Q: The target is a hotdog fold thioesterase from Brachybacterium: MTSTDPHETSADDQAAAALAAGALHGTLSETMGMRCVRLGPDGGEMTMPVEGNLQPAGLLHGGATIALAETIGSMAALLQARAVHGDEALAVGTSISATHHRSGRSGIVTAHCRALHLGRQVASYLVEVVDEQERLLSTIQVSTMLLPPRG

The starting design is a 94-residue minibinder: SESAEELARLAKRLFLQPIDRREAREALDFVVDALEEGRLSESEQEMAAGALFYLVRRIGKGEDPEFDATLEKLRRTKPAEVLAAAIREAERLR

The predicted pose of the binder on its target:
Amino acid sequence: MTSTDPHETSADDQAAAALAAGALHGTLSETMGMRCVRLGPDGGEMTMPVEGNLQPAGLLHGGATIALAETIGSMAALLQARAVHGDEALAVGTSISATHHRSGRSGIVTAHCRALHLGRQVASYLVEVVDEQERLLSTIQVSTMLLPPRG
Amino acid sequence: SESAEELARLAKRLFLQPIDRREAREALDFVVDALEEGRLSESEQEMAAGALFYLVRRIGKGEDPEFDATLEKLRRTKPAEVLAAAIREAERLR
Repeated sequence: MTSTDPHETSADDQAAAALAAGALHGTLSETMGMRCVRLGPDGGEMTMPVEGNLQPAGLLHGGATIALAETIGSMAALLQARAVHGDEALAVGTSISATHHRSGRSGIVTAHCRALHLGRQVASYLVEVVDEQERLLSTIQVSTMLLPPRG
Repeated sequence: SESAEELARLAKRLFLQPIDRREAREALDFVVDALEEGRLSESEQEMAAGALFYLVRRIGKGEDPEFDATLEKLRRTKPAEVLAAAIREAERLR
């Protein structure tokens, strides 16, 4: 019996999140203060502060929210690609669509990423970004293509 | 710091690309050498924990005696609890 219940964080998910945190060192994600909390091929959780990510009116930048969603979706897709096609597999984003429902004002926002489809050639994810009161700020769909290794 | 940059490169490599057994041994050697020389802060050992958890689980027990020997050497360096715990859990899952 595996411990990969989608509502339970496994040792594998924690290790993947820690590895992702190291991989994000020196990247835009680190500059934006993103922290990966949980990561697997079926999604994960990632946080980001509002502070440092403001748009000119002093609210959370909608584009920063999209970057957060793309980051967690792309990382989950890479894990799916490697699970299906092996360690040399890649994942590339093909589209991202966002709807912003409410402005972020302060504190930490959380992206909850879950798989909508996990195939051999495509993976797609729904990302819901919430504030500290769990109010929905944005809904983002991230679509990816999974590329097998050459040879 | 220099150690943080090396650990980030390792994490990127492991996350983005496969590594072979020689590369895995070199990565473990780097961490052990750095621990023996007192060059890893606790936060840098947190960075190392994810990488080593992955490496230990990927290389099954007994599949690479040199890797296993270096892993024993790591335990003698008295790593921070975050790293020690990751190694114990990875070993349990081997």

Where do they meet?

A: The site includes a target helix running through A11 to A23, the adjoining loop residue H25, strand residue L39, helical residues M75, L78, L79 and R82, and an acidic loop pair, D87 and E88. Every structure and binding outcome here is computed rather than measured.

Q: Binder F53, in helix 3, rests against target A11 and A15. I only have budget for substitutions that improve binding. Does F53Y qualify?

A: It qualifies; predicted binding goes up. Tyrosine keeps both contacts and hydrogen-bonds to the side chain and backbone of target D12, although binder E89 loses touch with target A11. The added hydroxyl probably anchors a ring that already fits. This mutant becomes the current lead.

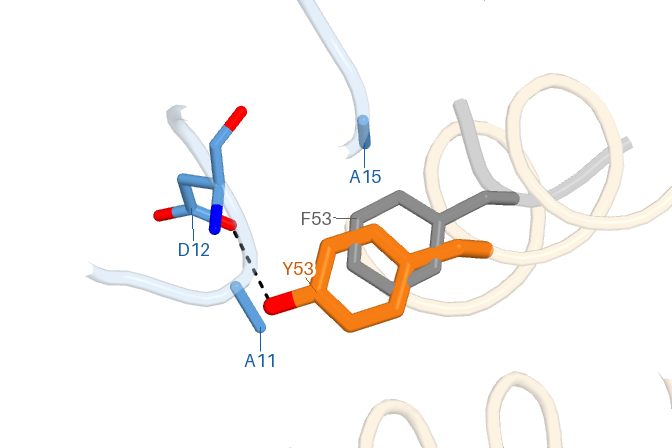
F53Y beside target A11, D12 and A15, with the old side chain gray, the new one orange and target residues blue. These views use one predicted model apiece and draw its polar contacts as dashes; the text follows the consensus of the predictions, so the two can differ.

Q: Binder R58, also in helix 3, forms a salt bridge with target D87. Does R58K favour or disfavour binding?

A: It strongly favours binding in the predictions. Lysine only grazes target D87, and binder M47 gains contact with target A21. Binder A11 loses target G22, and binder R57 loses its salt bridge to target D12. These changes do not explain so large a gain. In the starting design R58 lies near target R82, so reduced repulsion between positive charges is one possibility. R58K joins the current lead.

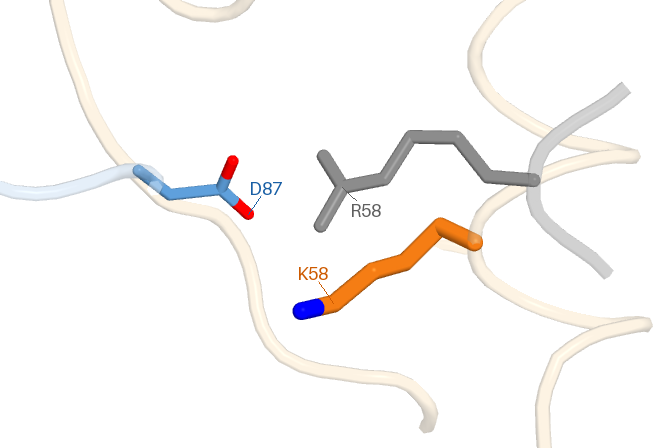
R58K beside target D87.

Q: In helix 1, binder L14 lies against target L19. Is L14A affinity-enhancing, affinity-reducing or affinity-neutral?

A: It is predicted to be sharply affinity-reducing. The mutant cannot be placed reliably on the target, so there are no new contacts to describe. Alanine is probably too short to replace the hydrophobic contact between the leucines.

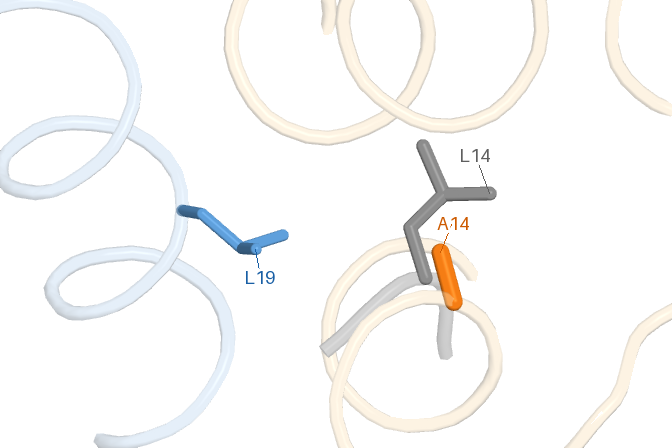
L14A beside target L19.

Q: Binder F15 sits among target L19, A20, A23, L39 and M75, and its backbone hydrogen-bonds to target R82. Which way does F15D shift affinity?

A: Downward; predicted affinity drops steeply. No trustworthy bound arrangement emerges. Aspartate removes the ring and brings a charge to a hydrophobic pocket, where shedding its water would likely be costly.

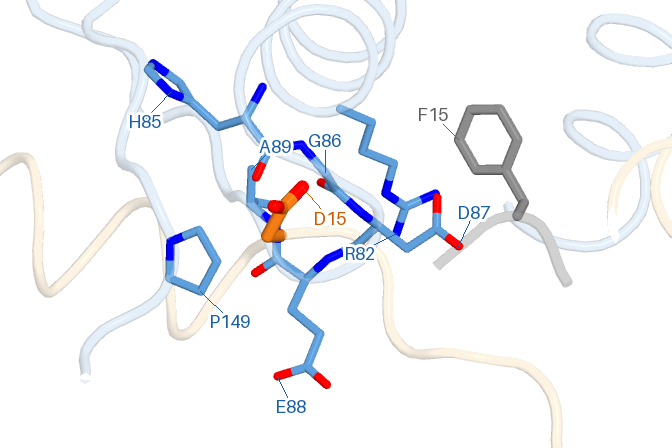
F15D laid onto the current lead's pose, with target R82, H85, G86, D87, E88, A89 and P149.

Q: Binder Y53 touches target A11, D12 and A15 and hydrogen-bonds to that aspartate. How would you describe the impact of Y53R?

A: Very negative, according to the prediction, which finds no dependable docking position. Arginine could in principle pair with target D12, but a flexible, charged chain seems a poor replacement for a flat ring against the target's alanines.

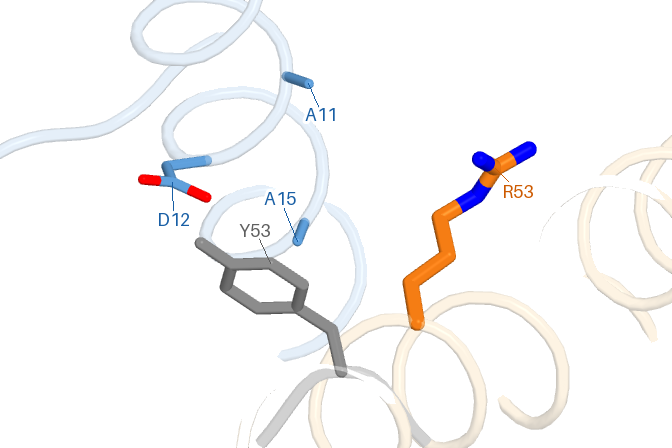
Y53R beside target A11, D12 and A15.

Q: Binder A8, in helix 1, just brushes target G22. Does A8I earn a place in my budget?

A: It does; computed binding improves. Isoleucine reaches target H25, while binder R57 regains its salt bridge to target D12 and binder E89 returns to target A11. The larger hydrophobic side chain probably fills space at this edge of the site. The current lead is now A8I/F53Y/R58K.

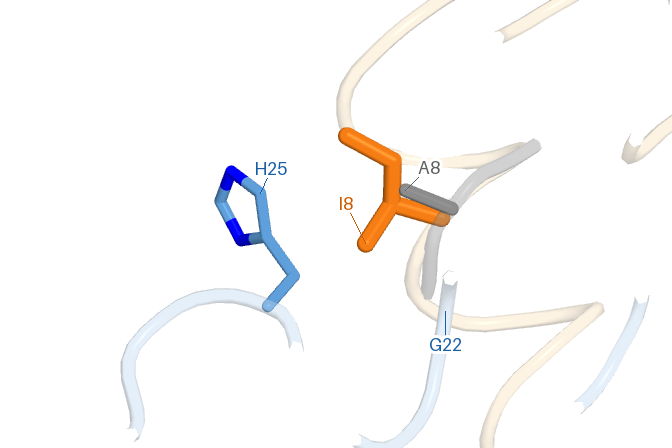
A8I beside target G22 and H25.

Q: Binder G50, in helix 3, has only glancing contact with target A15, A18 and L19. Comment on whether G50A favours binding.

A: It is predicted to disfavour binding. The new methyl group presses against target A15 and L19, and binder F15 picks up target L78. The helices may approach so closely here that even a methyl disturbs their fit, despite the added contact. Glycine stays.

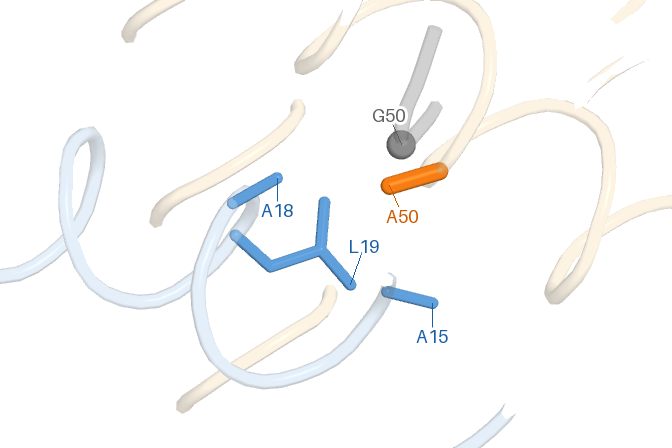
G50A beside target A15, A18 and L19.

Q: In the current lead, Y53 covers target A11, D12 and A15, hydrogen-bonding to the aspartate's side chain and backbone. How would you categorise Y53V?

A: Affinity-reducing, as modelled. Valine retains only target A15. Binder E89 loses target A11, while binder F15 gains target L78. A short, branched side chain apparently supplies neither the reach of the ring nor the hydrogen bonding of its hydroxyl.

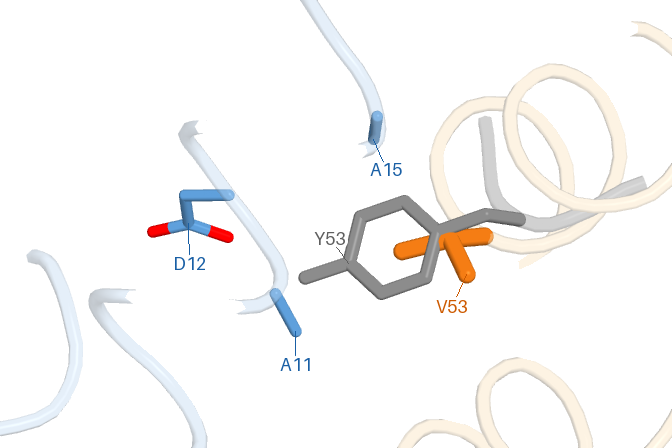
Y53V beside target A11, D12 and A15.

Q: Binder Q17, in the loop after helix 1, skims target R82. Predict the direction in which Q17H shifts affinity.

A: Neither direction; expected affinity is about the same. Histidine makes similarly faint contact with target R82, suggesting that neither side chain contributes much. The current lead keeps glutamine.

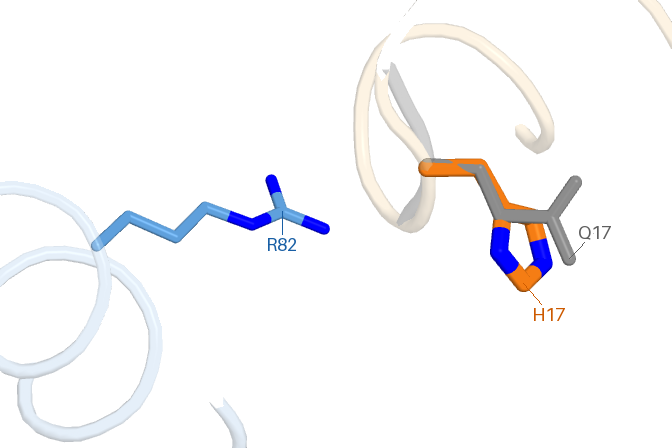
Q17H beside target R82.

Q: Binder E81, in helix 5, has no consistent contact with the target. What impact does E81P have?

A: Negative, by the prediction. Proline makes no lasting contact either, and binder F15 gaining target L78 does not explain the decline. Proline lacks the backbone NH used in helical hydrogen bonds and restricts backbone geometry, so it may disturb the binder's own structure.

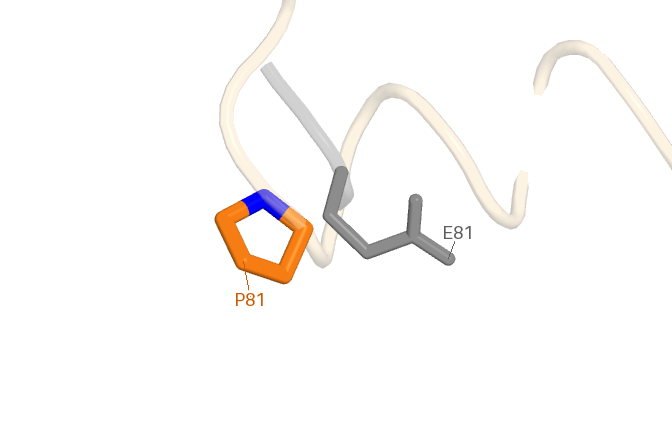
E81P, with no target residue close enough to be drawn.

Q: Binder P18, a loop residue, nestles against target D87 and E88. Is P18L worth paying for?

A: It isn't; predicted binding falls a long way. Leucine touches the same pair. Binder A11 gains target G22, binder K12 hydrogen-bonds to the backbone of target H25, and binder F15 gains target L78. Meanwhile, binder M47 and E89 lose target A21 and A11, respectively. This reshuffling offers no clear cause, but proline's rigidity may hold the loop in a useful shape.

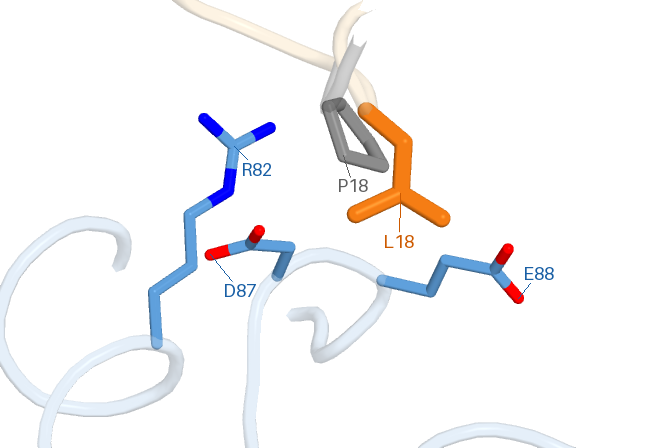
P18L beside target R82, D87 and E88.

Q: Back to binder F15, in its pocket of target L19, A20, A23, L39 and M75. Does F15W favour or disfavour binding?

A: It heavily disfavours modelled binding. Tryptophan keeps those contacts and the backbone hydrogen bond to target R82, and adds target L78 and L79. Binder K12 also touches target H25 and hydrogen-bonds to its backbone. The contacts alone do not account for the loss, though the bulkier ring may strain the fit. Taken with F15D, this suggests the pocket selects for both size and hydrophobicity.

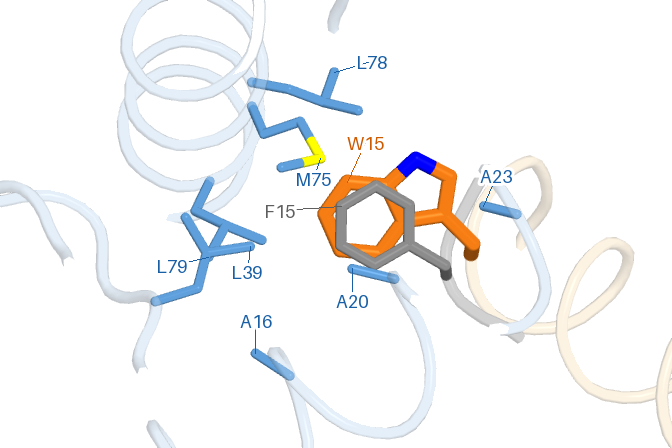
F15W among target A16, A20, A23, L39, M75, L78 and L79.

Q: The binder's own A11, in helix 1, meets target L19. Which category does A11T fall into?

A: Affinity-reducing, the prediction says. Threonine still meets target L19, and binder K12 gains target G22. However, binder M47 loses target A21 and G22, and binder E89 loses target A11. A branched, polar side chain may fit this spot poorly and nudge the binder out of position.

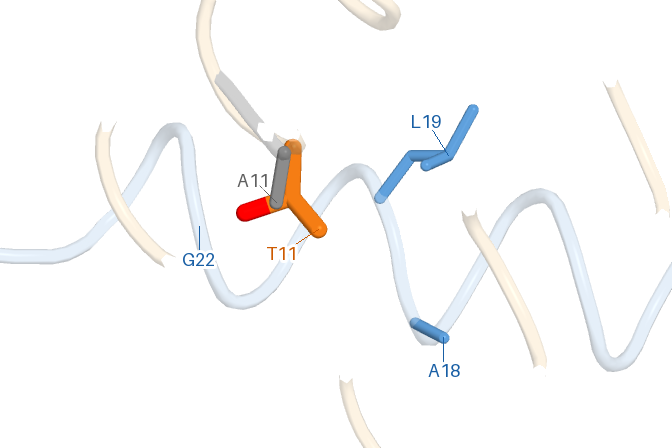
Binder A11T beside target A18, L19 and G22.

Q: Binder K78 lies in a loop with no persistent target contact. Where does K78P move affinity?

A: Neither up nor down; computed affinity is essentially unchanged. Proline does not engage the target either. This loop presumably accommodates it more readily than helical position 81 does. The substitution is not carried forward.

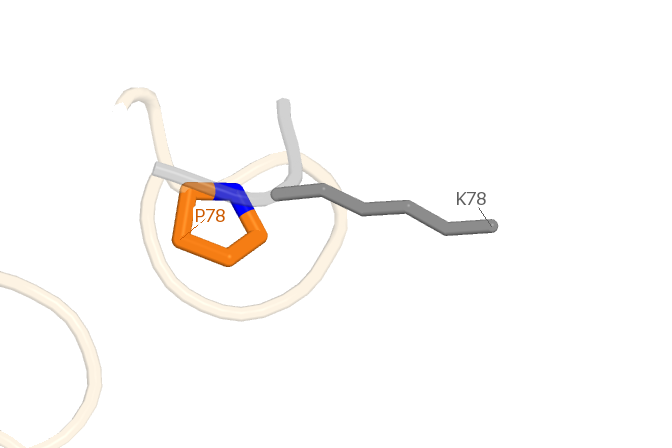
K78P, with no target residue near enough to be shown.

Q: Binder L16, in helix 1, lightly touches target L78 and R82. How would you describe the effect of L16M?

A: Negligible, going by the prediction. Methionine contacts target A23, and its backbone hydrogen-bonds to target R82. One hydrophobic side chain seems to serve about as well as the other, so leucine stays.

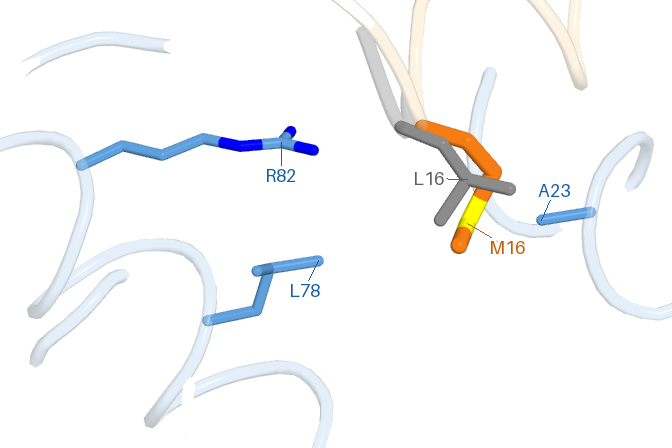
L16M beside target A23, L78 and R82.

Q: Binder K12, also in helix 1, leans on target A23. Does K12N qualify for my budget?

A: It doesn't; predicted binding goes down. Asparagine touches target G22 and A23, and binder L16 gains target A23, so lost contact is not the explanation. Asparagine is less suited to helices than lysine, which may unsettle this part of the binder.

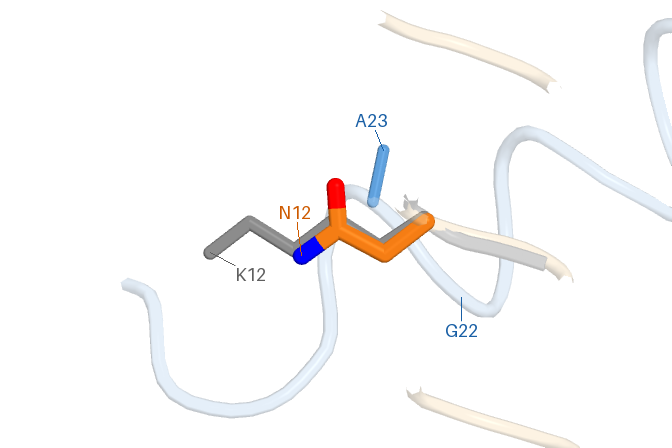
K12N beside target G22 and A23.

Q: Which design comes out best overall?

A: The A8I/F53Y/R58K mutant, which has a confidently modelled interface and is predicted to bind far better than the starting design. Its sequence is: SESAEELIRLAKRLFLQPIDRREAREALDFVVDALEEGRLSESEQEMAAGALYYLVRKIGKGEDPEFDATLEKLRRTKPAEVLAAAIREAERLR

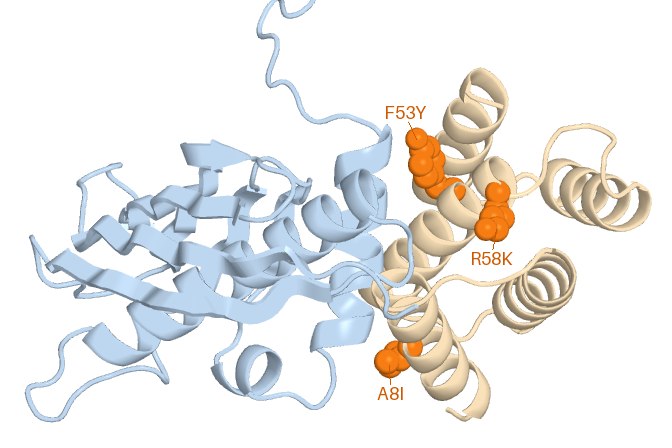
The final complex, with the target pale blue, the binder pale orange and the side chains that differ from the start as orange spheres.

Q: What does this target want from a binder?

A: The predictions favour a hydrophobic centre on binder helix 1, with L14 against target L19, F15 in the pocket reaching target L39 and M75, and I8 extending to target H25. On binder helix 3 they favour tyrosine at 53, whose ring covers the target's alanines while its hydroxyl can engage target D12. Binder R57 pairs with that same aspartate, and binder M47 and Y54 add packing, though no substitution tests them. At binder position 58, lysine is strongly preferred to arginine despite the lost salt bridge.

They also favour keeping binder A11 and G50 small and retaining K12 and P18. The changes to avoid in the binder are shortening L14, putting a negative charge or a larger ring at 15, giving up the ring at 53, and placing proline at helical position 81. Extra contacts alone do not ensure better predicted binding.